The target is an XRE family transcriptional regulator.

Target sequence: MKTLDSKASAILTAIRSIFGLSEAELADLFNVQRTSVIGWREHGIPQSRQASVERVHDLALALQREVISSRIPEIVRTSDAWLDDRTILQTIRNEGAEAVYAYLHRLFAYGG

Starting nanobody, numbered sequentially along the chain: EVQLVESGGGLVQAGGSLRLSCVASGIGANLDYSAWYRQPPGNERDWVATIAGEFIDYADSVKGRFTVSRDNAKNTLYLQMNSLEPEDTATYYCWDILKDIWGQGTLVTVSS

Backbone model:
């Protein structure tokens, strides 16, 4: 078994766990194959991708603050007209995490 | 700075074969975690094959016809393409998974 990069492995595992993703779904979220994520876990996330991975992680954490964790996998897979009939996962994949923040603000901002 | 340069593309008749090369250069260049992608005219970039250490995987559409290999002494990744079909027409790119660096591509045109 190869040595893991602890930072890359931790952040990728956190995203996967919070969204309830398979390894293949995690890879698809970043438009790569599962085998590419294996390389990232072992050797680190490429510098050019670190900001986008961090933003997806921040989004996952934002969801945890707003909803019960057991509901997050369902929430990220539910389509909504506000997202052009796409899911949160599809929006991240196609447009990045930034495209989702306006939607989350709409859903949760008026509670407090 | 690592650079990737593909070569070996060209015009070939259906049923023919081509061998593509991707030469990696620069300090720290290696292809232990690398991939081939292709972009058909007017379409998105599609995954073809990955090397991830000792692991090799192929897209279903090319399995049995394409073979990826590596020559570490030359820092070169190869894609042997046999039994070519018109649907294989695309610009072929190599990708350094760990550095997130792409080559400029080499065009393959398969005529019937």

The structures and effects described here come from a computational model and have not been verified by experiment.

Is the nanobody predicted to bind the target better with T50G? Yes, better. In CDR2, T50 rests against the target's helical residue T35, which glycine only grazes. Meanwhile, the binder's A52 and F55 gain contact with target I38, and its I97 with target T35. Removing the side chain probably lets these neighbours settle closer. This mutant becomes the parent, the best design so far, on which the next mutant is built and against which it is judged.

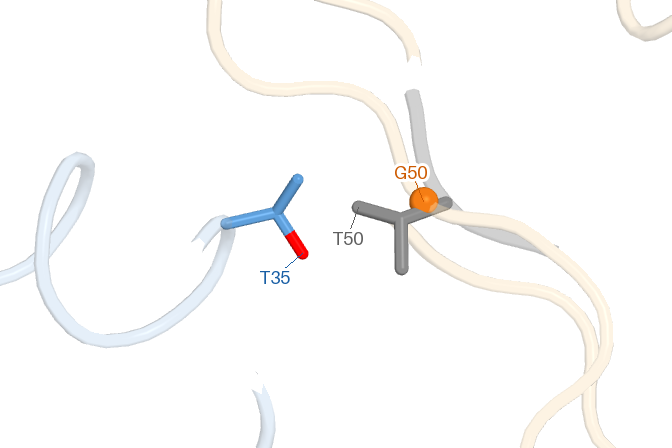
T50G beside target T35, with the old side chain in gray, the new one in orange and target residues in blue. Only one of the repeated predictions is pictured each time, with dashes for its possible hydrogen bonds; some don't hold up in repeat predictions, and the text doesn't count them.

If we make L98V, do we lose predicted affinity? Yes, it falls sharply. L98 in CDR3 lies across the target's G39 and H43, while the shorter valine keeps only H43. Glycine leaves an exposed patch on a helix, and leucine seems to have the reach to cover it. The parent keeps L98.

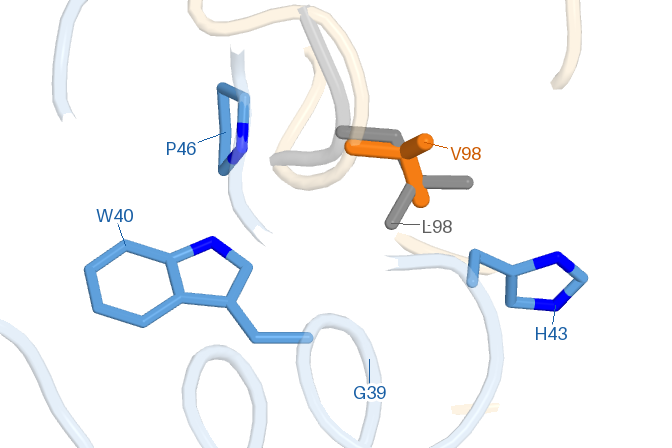
L98V with target G39, W40, H43 and P46.

Is L98Q bad news for modelled binding? Yes, binding suffers badly, and the model cannot place the mutant reliably. Glutamine is long enough, but its polar amide is probably a poor substitute for leucine's hydrocarbon against target G39 and H43. Together with valine, this suggests that both shape and hydrophobicity matter here.

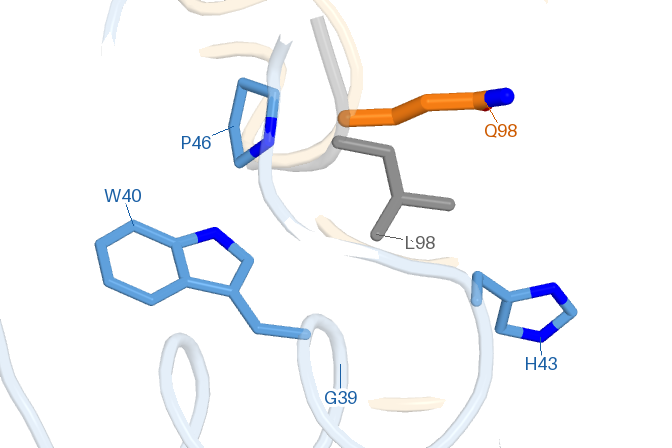
L98Q overlaid on the parent's pose, with target G39, W40, H43 and P46.

True or false: with D57E, the nanobody is predicted to bind less well than the parent. False; it is predicted to bind better. D57 in CDR2 only brushes the target's T35, whereas glutamate forms a salt bridge with the target's R34. The charge is unchanged, so the extra methylene probably brings it within reach of the arginine. D57E joins T50G in the parent.

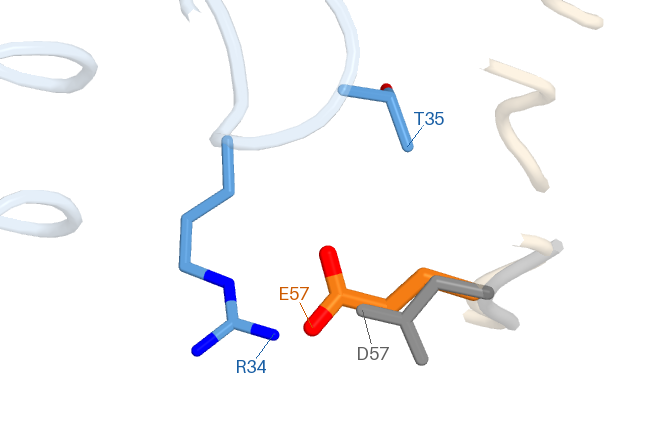
D57E with target R34 and T35.

Is the A52G mutant worth pursuing for binding? Not on its own; predicted binding is about the same. The alanine in CDR2 sits against target T35 and I38, and glycine nearly loses touch with both. That methyl group apparently contributes little, and the parent stays as it is.

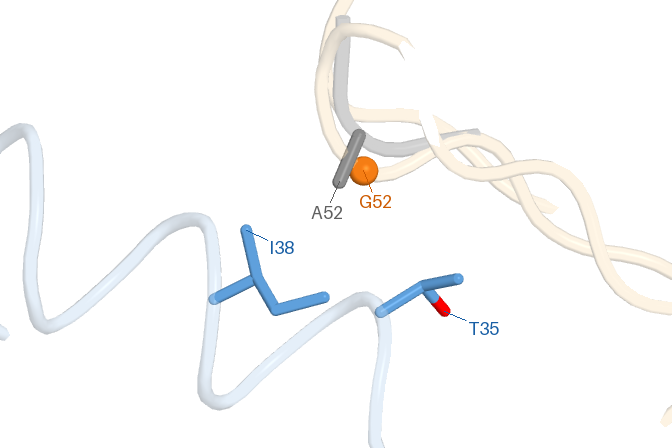
A52G with target T35 and I38.

Would the K99L mutant be a stronger or a weaker candidate for binding? Neither; it seems equivalent in the model. K99 in CDR3 skims the target's P46, and leucine just skims P46 and S48. The binder's Y33 also loses its packing against target E42. Position 99 appears too peripheral for a hydrophobic side chain to pay off, so lysine stays.

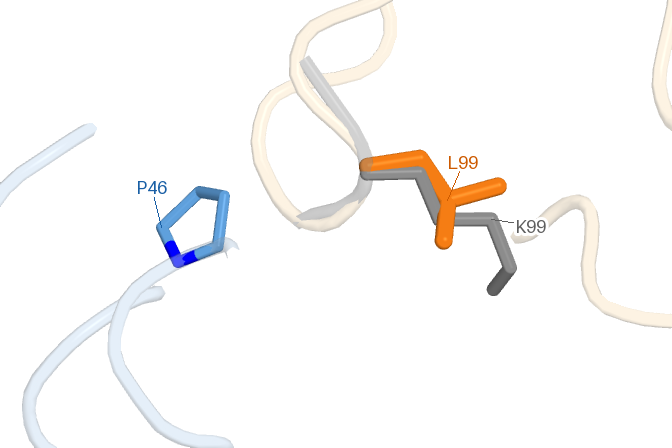
K99L beside target P46.

Is binding predicted to improve with Y33T? No, it gets much worse. In the parent, Y33 in CDR1 lies against target G39, E42 and H43 and hydrogen bonds to the last two. With threonine, no dependable binding arrangement emerges. Threonine has a hydroxyl too, but probably cannot deliver it far enough or replace the ring's broad surface.

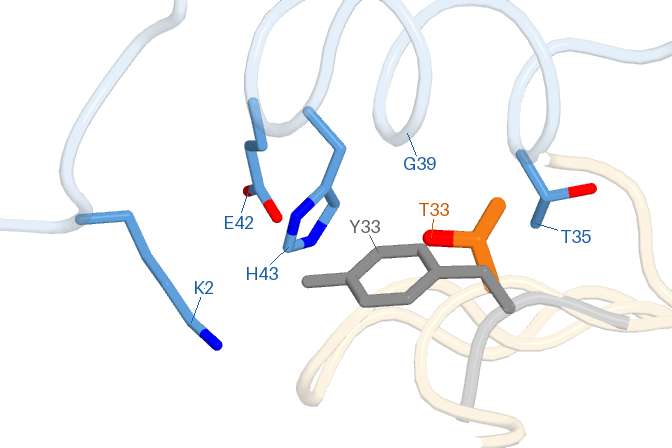
Y33T with target residues including G39, E42 and H43.

If we make I97V+L98G+D100L, do we lose affinity in the model? Yes, a great deal, and the complex becomes uncertain. All three positions are in CDR3. In the parent, I97 contacts target T35 and S36 and makes a backbone hydrogen bond to W40, while L98 covers target G39 and H43. D100 lies against target P46 and R49, with a hydrogen bond to S48 and a salt bridge to R49. Leucine can make neither polar interaction, and glycine removes the side chain at 98, but the blame cannot be divided among the three.

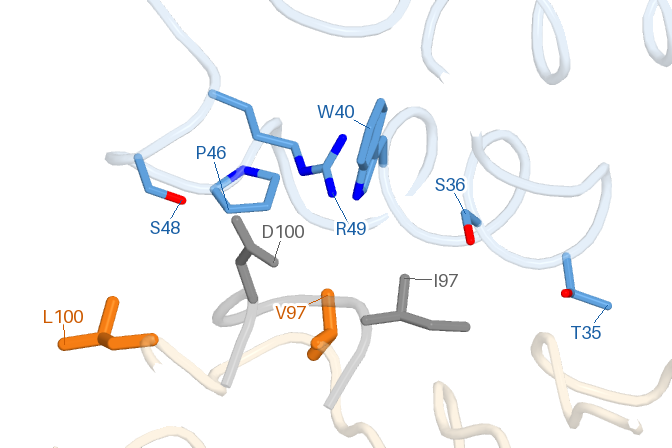
I97V and D100L overlaid on the parent's pose, with target S36, W40, S48 and R49 among the residues drawn.

Does Y33G+E57W+I97V spell bad news for predicted binding? Yes, it drops steeply, and the model finds no convincing fit. The mutant removes the ring that covers target G39, E42 and H43, gives up the charge paired with target R34, and shortens the side chain beside target T35 and S36. Losing tyrosine may be enough, given Y33T, but none of these substitutions is isolated.

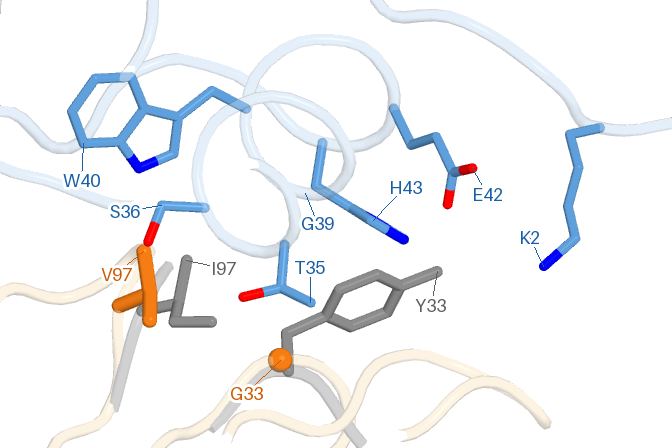
I97V and Y33G overlaid on the parent's pose, with target residues including S36, G39, E42 and H43.

True or false: with Y33S, the nanobody is no longer expected to bind as well as the parent. True, and by a wide margin, with its position on the target left in doubt. As with threonine, a hydroxyl close to the backbone seems unable to stand in for one held out toward target E42 and H43 on an aromatic ring.

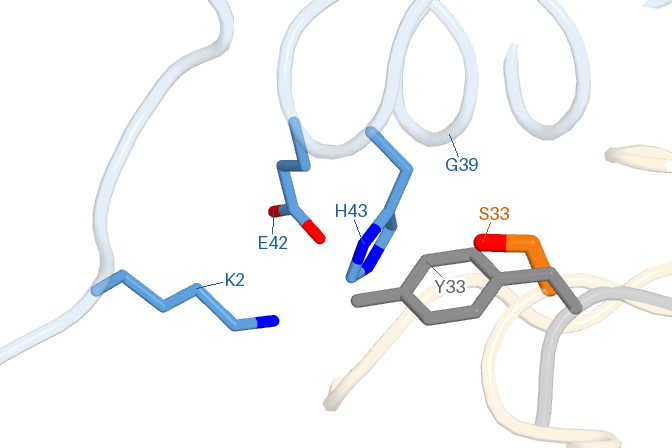
Y33S with target K2, G39, E42 and H43.

Is the Y33L+F55M+E57F mutant worth pursuing? No, it is predicted to bind far worse and has no trustworthy placement. Leucine cannot make tyrosine's hydrogen bonds to target E42 and H43. Methionine replaces the CDR2 ring lying against target T35 and I38, and phenylalanine cannot form the salt bridge with target R34. Any of these could contribute, and an entirely hydrophobic set does not appear to make up for the lost polar partners.

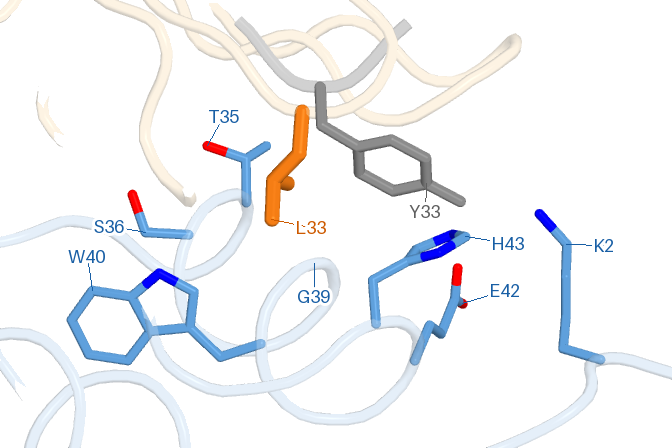
Y33L overlaid on the parent's pose, with target residues including G39, E42 and H43.

Would Y33S+I51N+I97Q make a stronger or a weaker candidate? Much weaker, the model suggests, although here the contacts can be read. S33 only grazes target T35 and G39, leaving E42 and H43 without their tyrosine partner. Position 51 in CDR2 remains marginal to target T35. Q97 hydrogen bonds to target W40 and the backbone of S36, and the binder's E57 and D100 pick up some packing. However, binder W95 loses target S36, L98 loses G39, and D100 loses P46. The new contacts do not rescue a mutant carrying Y33S, which is already costly alone.

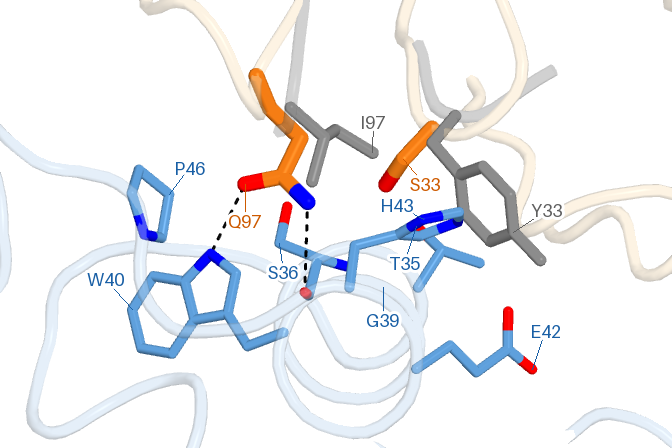
I97Q and Y33S with target residues including S36, G39, W40, E42 and H43.

Does the model expect better binding with Y33R+I97F+L98E? No, far worse, and it cannot settle on a pose. Two charged side chains replace the tyrosine and leucine that cover target G39 and H43, and a bulky ring replaces isoleucine beside target T35 and S36. Burying charge or crowding the helix could each be responsible.

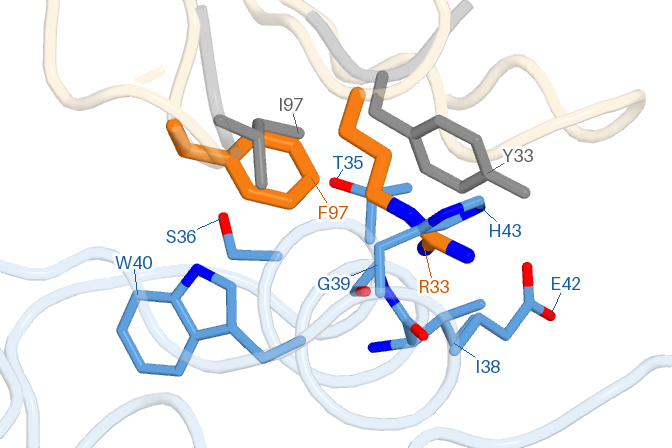
Y33R and I97F overlaid on the parent's pose, with target residues including S36, G39, E42 and H43.

If we make A52G+F55D+I97P, do we lose predicted affinity? No, we gain it. D55 gives up phenylalanine's contact with target T35 but keeps I38 and forms a salt bridge with R34, which now has two acidic partners. P97 also lets go of target T35, while retaining S36 and the backbone hydrogen bond to W40. G52 lies almost clear of the target. Elsewhere, binder E57 now rests against target T35, and Y33 trades packing against target E42 for I38.

A52G alone is about neutral, so the added salt bridge and a CDR3 stiffened by proline are plausible explanations, though neither is tested alone. All three substitutions enter the parent.

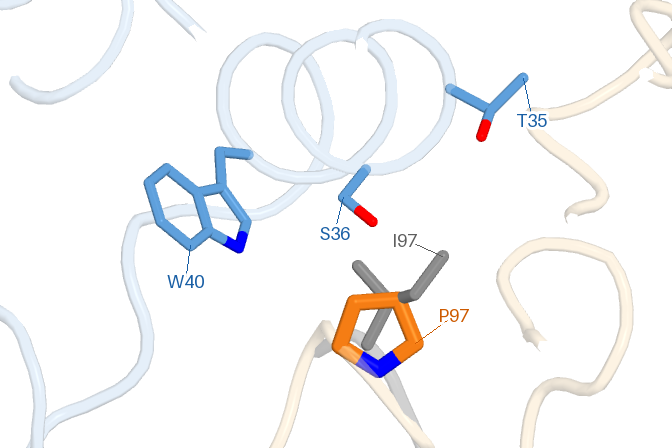
I97P with target T35, S36 and W40.

Is G50R bad news for predicted binding? Yes, very bad, and the modelled complex is unreliable. G50 sits just at the edge of contact with target T35. Since glycine does better here than threonine, there is probably no room for arginine, whose charge may also be unwelcome near target R34. The parent keeps G50.

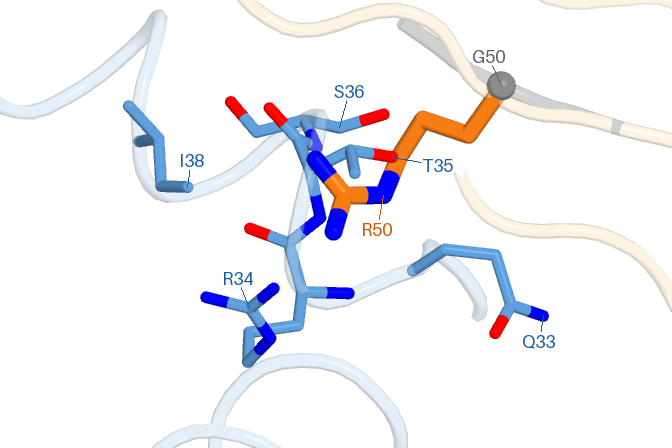
G50R overlaid on the parent's pose, with target Q33, R34, T35, S36 and I38.

True or false: with P97L, modelled binding falls below the parent's. True, it is weaker. Leucine keeps both the contact with target S36 and the backbone hydrogen bond to W40. The binder's Y33 gains a hydrogen bond to target H43 but loses contact with I38. These changes do not clearly explain the decline, although proline may hold the loop in a better shape. P97 stays.

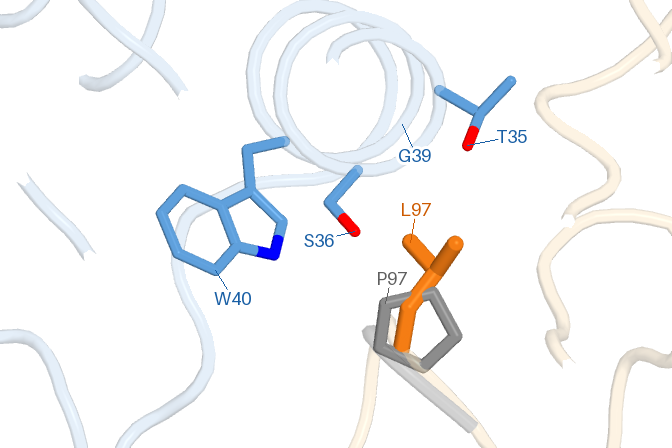
P97L with target T35, S36, G39 and W40.

Is the Y33R mutant worth pursuing for binding? No, predicted binding is much poorer, with no well-supported pose. The parent's tyrosine spans target I38, G39 and H43 and hydrogen bonds to E42. Arginine could in principle pair with that glutamate, but its flexible, charged chain seems a poor replacement for a flat ring against the helix.

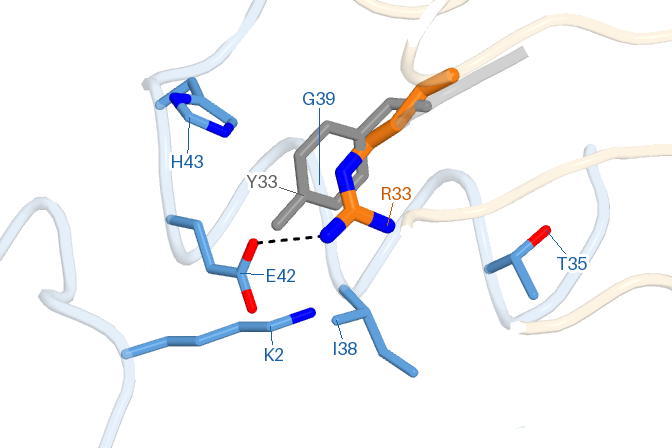
Y33R with target residues including I38, G39, E42 and H43.

Would the G52H mutant be a stronger or a weaker candidate? Far weaker in the model, which cannot place it with confidence. G52 lies just off target T35 and I38. Alanine and glycine are about equivalent in an earlier parent, so the gap probably admits a methyl group but not an imidazole ring. The substitution is set aside.

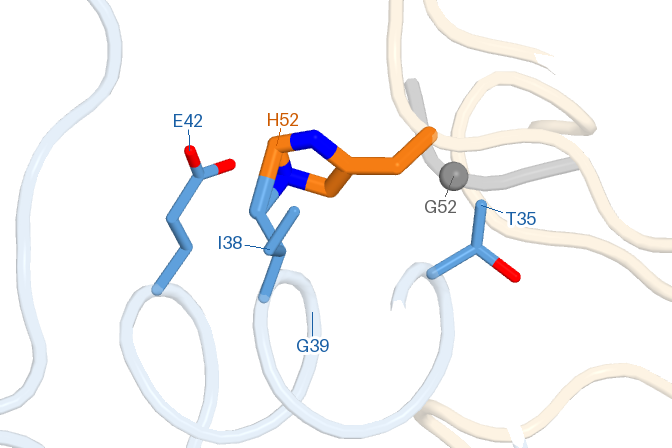
G52H with target T35, I38, G39 and E42.

The best design overall carries T50G+A52G+F55D+E57 from D57E, together with I97P. It is predicted to bind far better than the starting nanobody, and its interface is modelled with confidence.

Final sequence: EVQLVESGGGLVQAGGSLRLSCVASGIGANLDYSAWYRQPPGNERDWVAGIGGEDIEYADSVKGRFTVSRDNAKNTLYLQMNSLEPEDTATYYCWDPLKDIWGQGTLVTVSS

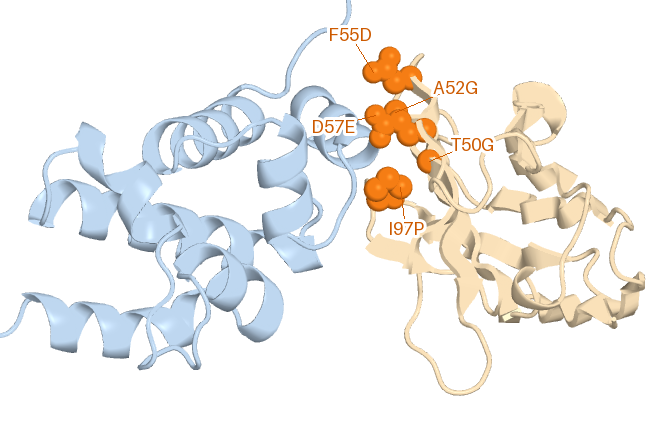
The final complex, with the target in pale blue, the binder in pale orange and the side chains that differ from the start as orange spheres.

The predictions favor a binder that covers the target's helical surface around G39 and H43 with tyrosine at 33 and leucine at 98, with the tyrosine also hydrogen bonding to target E42. Every mutant that replaces either residue fares much worse. They favor acidic side chains toward the target's arginines: glutamate at 57 for R34, joined in the best design by aspartate at 55, and aspartate at 100 for S48 and R49, though 55 and 100 are never varied alone.

Near target T35 and I38, the model prefers little bulk, with glycine at 50 and glycine or alanine at 52. At 97 it prefers proline to leucine, with the backbone bonded to target W40. The binder's framework W47, against target Q33, and its W95, against target V32 and S36, complete the interface but are untested. The predictions argue against large side chains at 50 and 52, small or charged replacements at 33, and shorter or polar ones at 98.